The target is the chemotaxis protein CheW from Spongiibacteraceae, a member of the adaptor family that couples bacterial chemoreceptors to the kinase CheA. The site is a surface made mostly of β-strands, bordered by a short helical stretch and a few loops, and the binder is a nanobody. All structures and binding outcomes described here come from computation, and none has been measured.

Target sequence: MSHADIMAGSNAESDSKQYLTFYLNGEEYGVEILRVQGIQGWDTVTPIPHSPEYILGVMNLRGAIVPIIDLRKRFNMPDMDIGKTTVIIVVKTHNDGESRTIGMVTDAVSEVYSIDENALQPLPDFGGSVSSEFVKGLSTIEDKMLILLDIDRLLDIRDKLAPNSQSSAA

Starting nanobody: EVQLVESGGGLVQPGRSLTLSCAASGFTLSALLPGWYRQAPGKQRELVAAIYKGGPNYADSVKGRFTISRDNAKNSIYLQMNSLRPEDTALYYCAALDGRRGVDYWGQGTQVTVSS

Predicted complex (target, then binder):
Amino acid sequence: MSHADIMAGSNAESDSKQYLTFYLNGEEYGVEILRVQGIQGWDTVTPIPHSPEYILGVMNLRGAIVPIIDLRKRFNMPDMDIGKTTVIIVVKTHNDGESRTIGMVTDAVSEVYSIDENALQPLPDFGGSVSSEFVKGLSTIEDKMLILLDIDRLLDIRDKLAPNSQSSAA
Amino acid sequence: EVQLVESGGGLVQPGRSLTLSCAASGFTLSALLPGWYRQAPGKQRELVAAIYKGGPNYADSVKGRFTISRDNAKNSIYLQMNSLRPEDTALYYCAALDGRRGVDYWGQGTQVTVSS
């Protein structure tokens, strides 16, 4: 991507945003690239007592204690062994004026795509495991269907992670 | 062996400009997901601008004022920062995310201080 191309075309009226995509159970999902804080290979996770199954625990990432969410479990997908391509995508969420950094376990990172958010299609009800409340919409790019996630809703674990137990640790 | 080295930070008055540079060695920057991040005192690190396959991305707080660019021949990215404001004061990091290996590469950071 050349600098000149960016300056000439980036101010177009389209509502395009870039997404980092990844695989879960053979399907491709996306998260806004501006939310991505880092990428981490699989490593030991310290469990949190009494948390939901999909909250695997925490990691220390560069001095920050980051909760790690297993997206397969969050979506009630079949379990899969940790593989060579397993990647934790570290993202920032925003809820009620508060930001939180959370790691999402994925099968593999895929690509970066520019998506016209005005052209997103709604998630049809075809019996999939992903709830529509966690989805911004669908996009078709190069004959692939991408499921774009609303990570603020999907990763809203405020009452799960620190049930009152950590945030009220007073 | 693998390095990202930032330069160009400094103390400037509001409304002025700075250009940050980041040179990579030990890997090809264009094969990864490069970008500029910043961390102000007491705040979490945030993405400022990135230049990926689909073009540049900018945080809303800098859009229109900052421009990211890439020079593949020099294995470098740049951040042109115009109309600087006190809230732009932060330690600015160059980073390259390697999704295929599951690893990030980060520079040491260069300080930008905007003070009236």

Residues are numbered sequentially along each chain, without an antibody numbering scheme. In the starting model, the nanobody's CDR3 lies along the target strand running from G38 to G41. Binder L97 rests against I39, G102 forms a main-chain hydrogen bond with G41, and D104 touches G38 and I39, hydrogen bonds to the I39 backbone and forms a salt bridge with target R62. In CDR2, G54, G55 and N57 hydrogen bond to target Q18, while Y52 lies against target I33 and V112. The framework takes part too, with L47 on target L34 and W106 on target R62.

The first step, G55T/D104R, is predicted to weaken binding greatly. The variant cannot be placed reliably on the target, so only the old contacts offer clues. Arginine puts a positive charge where D104 paired with target R62, and threonine adds a branched side chain to a CDR2 glycine whose backbone bonded to target Q18. Either substitution could be responsible.

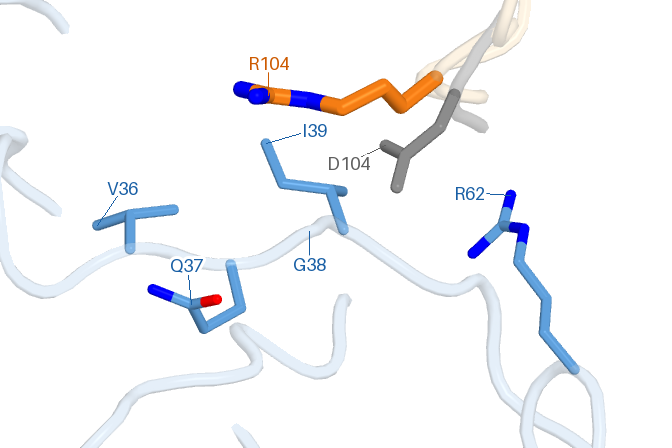
D104R, laid onto the earlier design's pose near target G38, I39 and R62, with the old side chain in gray, the new one in orange and target residues in blue. The close-ups each come from a single predicted structure, whose polar contacts are dashed; some don't hold up in repeat predictions, and the text doesn't count them.

I51L/D104E also comes out far behind the starting design in the prediction, and its position on the target is uncertain. Glutamate keeps the negative charge but carries it one carbon farther out, which may spoil the fit between the target's I39 backbone and R62. Binder I51 in CDR2 has no lasting contact with the target, though its substitution could still contribute by reshaping the loop.

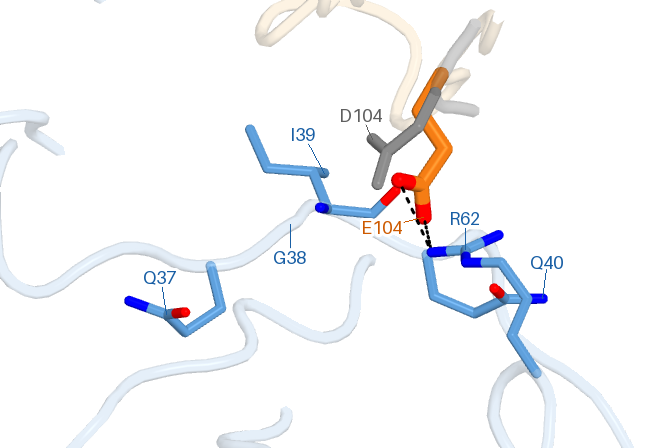
D104E beside target G38, I39, Q40 and R62.

With G54Y/L97A, predicted binding is much weaker, and no dependable model of the complex emerges. Alanine removes most of the CDR3 side chain that covered target I39, while tyrosine brings a large ring to a CDR2 glycine next to target Q18. Lost hydrophobic contact and crowding are both plausible, and this step does not separate them.

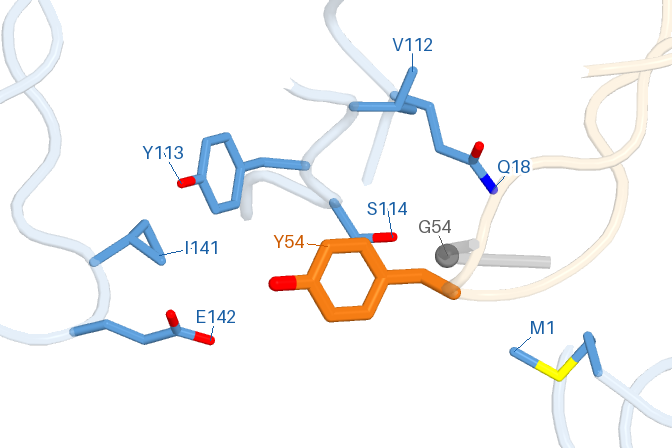
G54Y, laid onto the earlier design's pose, with target Q18, V112, Y113 and S114.

G102L/D104E gives a large predicted loss, again without a settled pose. Both substitutions alter CDR3 residues that hydrogen bond to the target's backbone, at G41 and I39 respectively. Its appearance in another poor variant casts suspicion on D104E, but leucine may equally be too bulky so close to the strand.

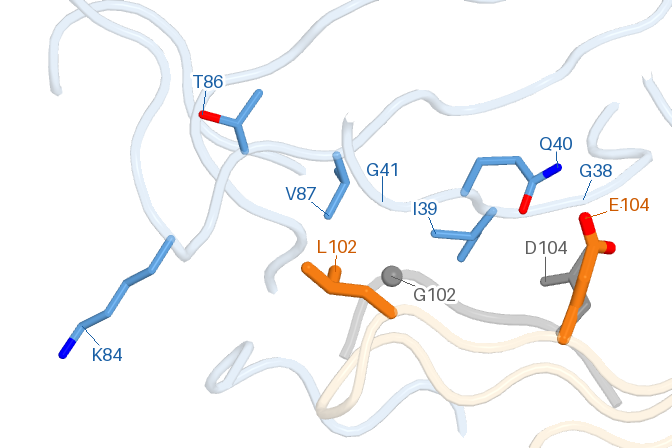
G102L and D104E with target I39, Q40, G41 and V87.

P56W is predicted to bind more weakly than the starting design. The CDR2 proline only grazes target Q18, whereas tryptophan lies against M7, G9 and S10 near the target's N-terminus and hydrogen bonds to the S10 backbone. The nanobody shifts, and its I51, I68 and S69 also engage that segment. Chain ends are often flexible, so these added contacts may be worth too little to offset the shift or the loss of proline's rigidity.

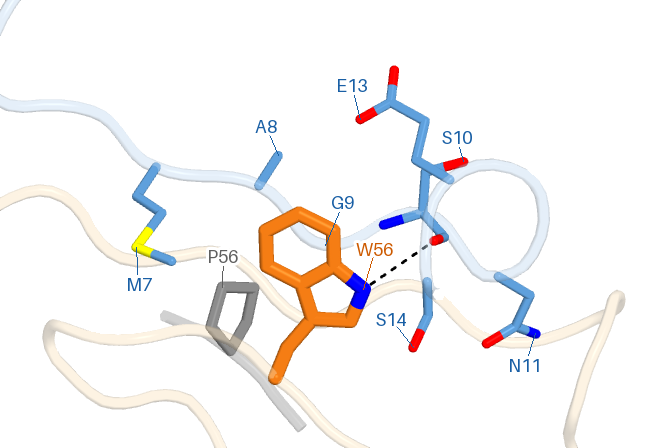
P56W with target M7, A8, G9 and S10.

For I51M alone, the prediction is much weaker binding, with no trustworthy placement of the nanobody. Contacts do not explain this, since binder I51 makes no steady ones with the target. This position usually points into the nanobody's own fold, so its branched shape may support CDR2. That would also make I51L a possible contributor to the earlier loss.

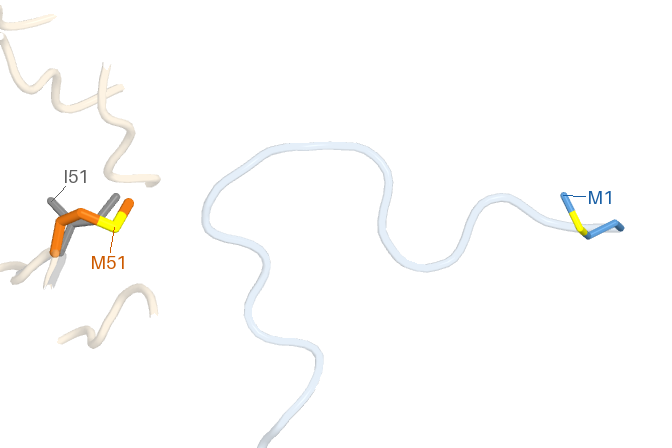
I51M with target M1.

G102A is predicted to strengthen binding. Alanine keeps the main-chain hydrogen bond to target G41, and its methyl group now reaches target V87, although binder D104 loses its packing against I39. A small nonpolar group seems to fill space that glycine left open without disturbing the backbone pairing. This variant becomes the best design so far, and G102A is carried forward.

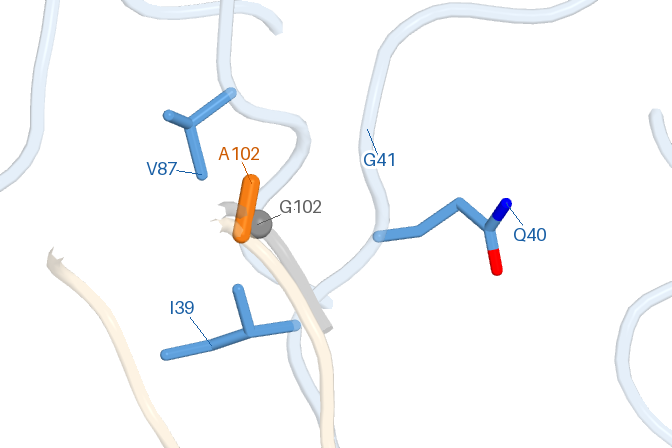
G102A with target I39, Q40, G41 and V87.

Added to that design, N57F brings a large predicted loss. The CDR2 asparagine sits against I33 and L34 of the target's helix, while phenylalanine lies on Q18 and V112 instead. The pose moves: binder Y52 leaves target I33, and G54 and G55 lose their bonds to Q18, though D104 regains its packing on I39. The ring probably cannot fit where asparagine does, and so displaces its neighbours.

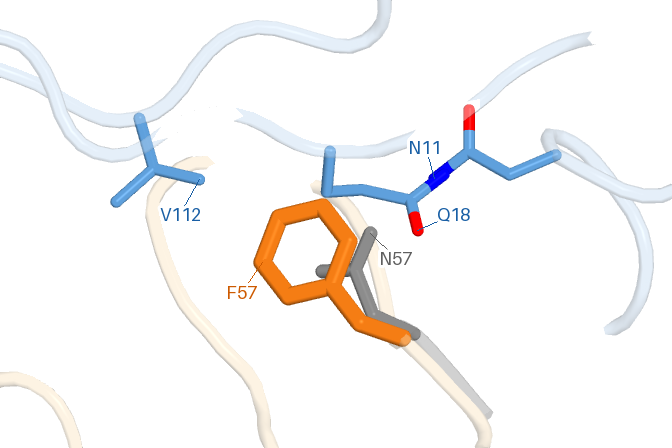
N57F, with the old binder laid onto the new pose, near target N11, Q18 and V112.

D104Y falls far behind the best design so far in the prediction, and no reliable pose is found. Tyrosine gives up the charge that paired with target R62 and puts a large ring where a short side chain sat against the I39 backbone. Size, charge or both could account for the result.

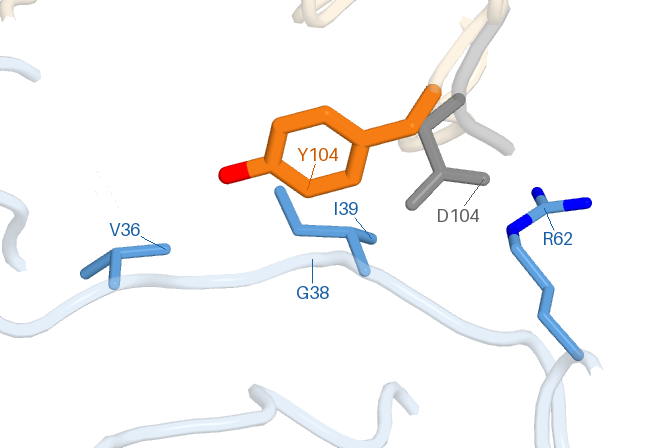
D104Y, laid onto the earlier design's pose, with target V36, G38, I39 and R62.

Predicted binding is weaker with G54S. Serine retains the backbone hydrogen bond to target Q18 and adds one from its side chain, and binder D104 gains a main-chain bond with target I39, so the contacts do not account for the loss. Glycine can adopt backbone angles that are costly for other residues, and CDR2 may need that freedom here. The poor result of the variant containing G54Y is consistent with this.

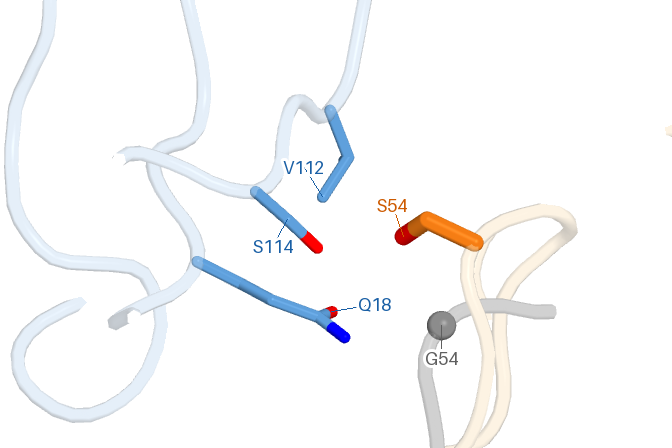
G54S with target Q18, V112 and S114.

A102P is predicted to bind far more weakly, and leaves the complex poorly defined. Alanine both touches target V87 and pairs its backbone with G41. Proline has no amide hydrogen to donate and restricts the chain's geometry, so it probably breaks that pairing, which glycine and alanine both allow.

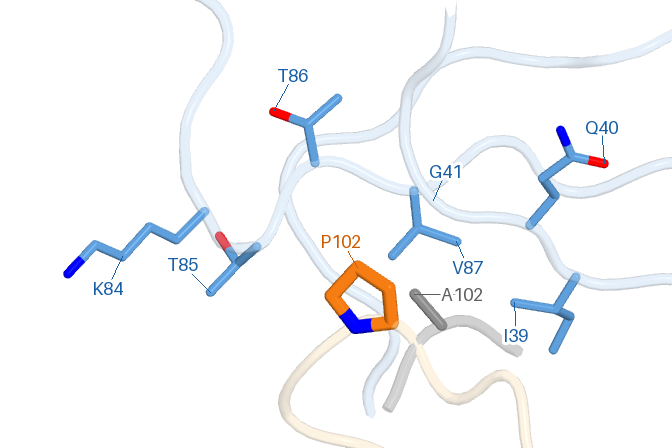
A102P with target Q40, G41, T86 and V87.

G99L comes out ahead in the prediction. The CDR3 glycine only brushes target I39, V87 and V109, whereas leucine settles against L20, V109 and E111. As the pose adjusts, binder D104 recovers its packing on I39, and G54 and G55 lose their backbone bonds to target Q18. Covering the nonpolar L20 and V109 appears to be worth more than those polar contacts. G99L joins G102A in the best design so far.

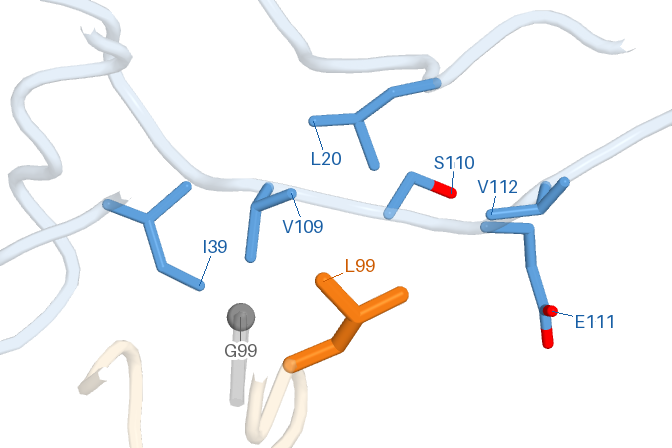
G99L with target L20, I39, V109 and E111.

D104T leaves predicted binding about the same. Threonine gives up the salt bridge to target R62 and packs against G38 in place of I39, but it still hydrogen bonds to the I39 backbone and adds a main-chain bond there. The charge is therefore dispensable, at least in this background. Taken with the arginine, glutamate and tyrosine variants, this suggests that the position needs a short polar side chain that fits close to the strand. D104 is retained.

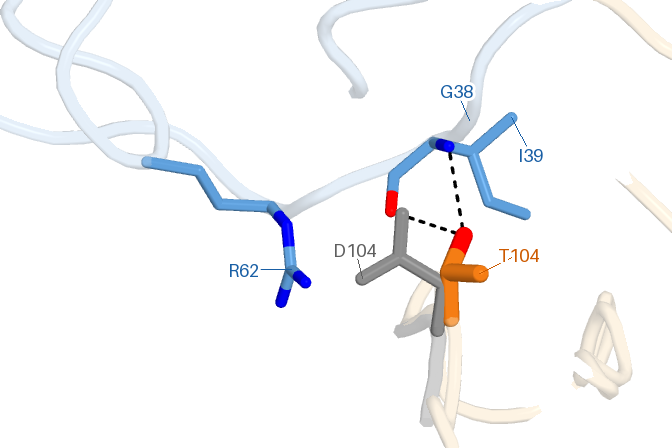
D104T with target G38, I39 and R62.

The step P34L/P56T yields a predicted gain. Binder position 34 in CDR1 has no persistent target contact as either residue, and position 56 goes from none to only a glancing approach to target E13 and Q18. The new interactions arise elsewhere: binder Y37 bonds to the backbone of target V36, Q44 rests on target S99, and K53 forms a salt bridge with target E111. Binder R45 is also no longer close to the like charge of target R62, while L99 loses contact with E111. Replacing the prolines may let the nanobody seat itself better, though neither substitution can be credited alone. Both are carried forward.

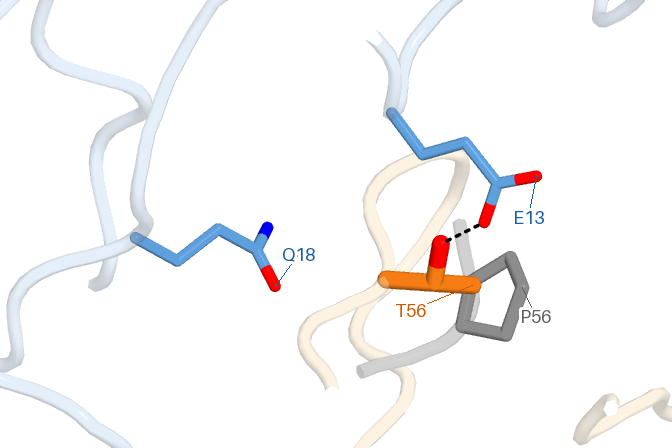
P56T with target E13 and Q18.

L33M/L99Y is predicted to weaken binding relative to this new best design. Methionine in CDR1 touches target I33 just as leucine does. Tyrosine keeps the contacts with target L20 and V109, extends to E111 and V112, and hydrogen bonds to E111, but binder R45 again comes close to target R62. That repulsion, a poorer fit of the ring or methionine's greater flexibility could each outweigh the added contacts. Neither substitution is kept.

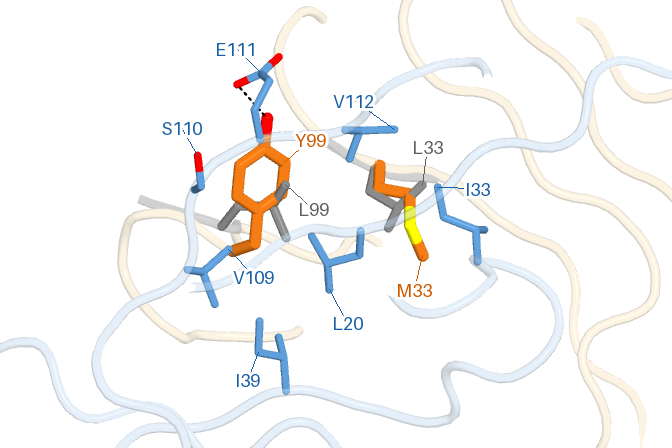
L33M and L99Y with target L20, I33, V109, E111 and V112.

With L97F, the prediction is essentially unchanged. Phenylalanine covers target G38 and I39 as leucine does. Elsewhere, binder L33 reaches target V112, G55 bonds to Q18 and L99 touches E111, with no net benefit. The position seems to accept either large hydrophobic side chain, and L97 stays.

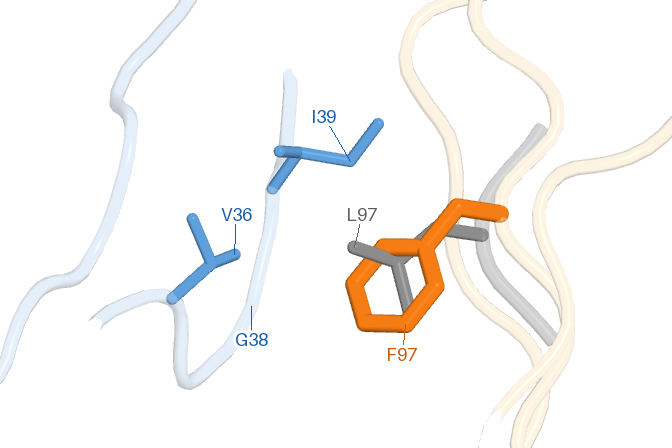
L97F with target V36, G38 and I39.

The best design overall is P34L/P56T/G99L/G102A. It is predicted to bind far more tightly than the starting nanobody, and its interface is modelled with confidence.

Final nanobody: EVQLVESGGGLVQPGRSLTLSCAASGFTLSALLLGWYRQAPGKQRELVAAIYKGGTNYADSVKGRFTISRDNAKNSIYLQMNSLRPEDTALYYCAALDLRRAVDYWGQGTQVTVSS

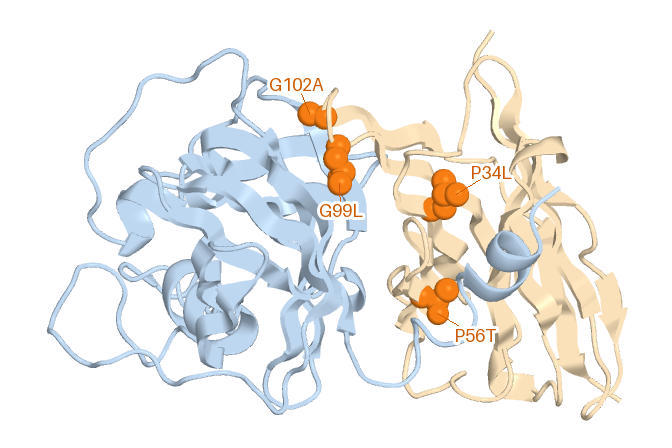
The whole final complex, with the target in pale blue, the binder in pale orange and the side chains of P34L, P56T, G99L and G102A as orange spheres.

Against this target, the predictions favor a CDR3 that hydrogen bonds to the backbone of the G38 to G41 strand and covers the nonpolar surface beside it. Binder position 102 does best with alanine, which pairs with target G41 and reaches V87. Position 99 benefits from leucine over target L20 and V109, and position 97 takes leucine or phenylalanine over G38 and I39. Position 104 suits a short polar residue, aspartate or threonine, bonded to the I39 backbone. Around this core, the best design sets binder Y52 and K53 against target E111 and binder N57 against target Q18 and L34, with framework Y37, L47 and W106 on target V36, L34 and R62 respectively. The predictions also favor keeping binder I51 and G54, and replacing the prolines at 34 and 56 together with leucine and threonine.

The substitutions to avoid in the binder are proline at 102, phenylalanine at 57, tryptophan at 56 and tyrosine at 104. Arginine and glutamate at 104 are suspect as well, though they appear only alongside other substitutions, and poses that bring binder R45 near target R62 deserve caution. Extra contacts alone are a poor guide, since several variants add them and still lose in the prediction. The clearest predicted gains come from modest nonpolar side chains that fill open space while CDR3 keeps its hydrogen bonds to the strand.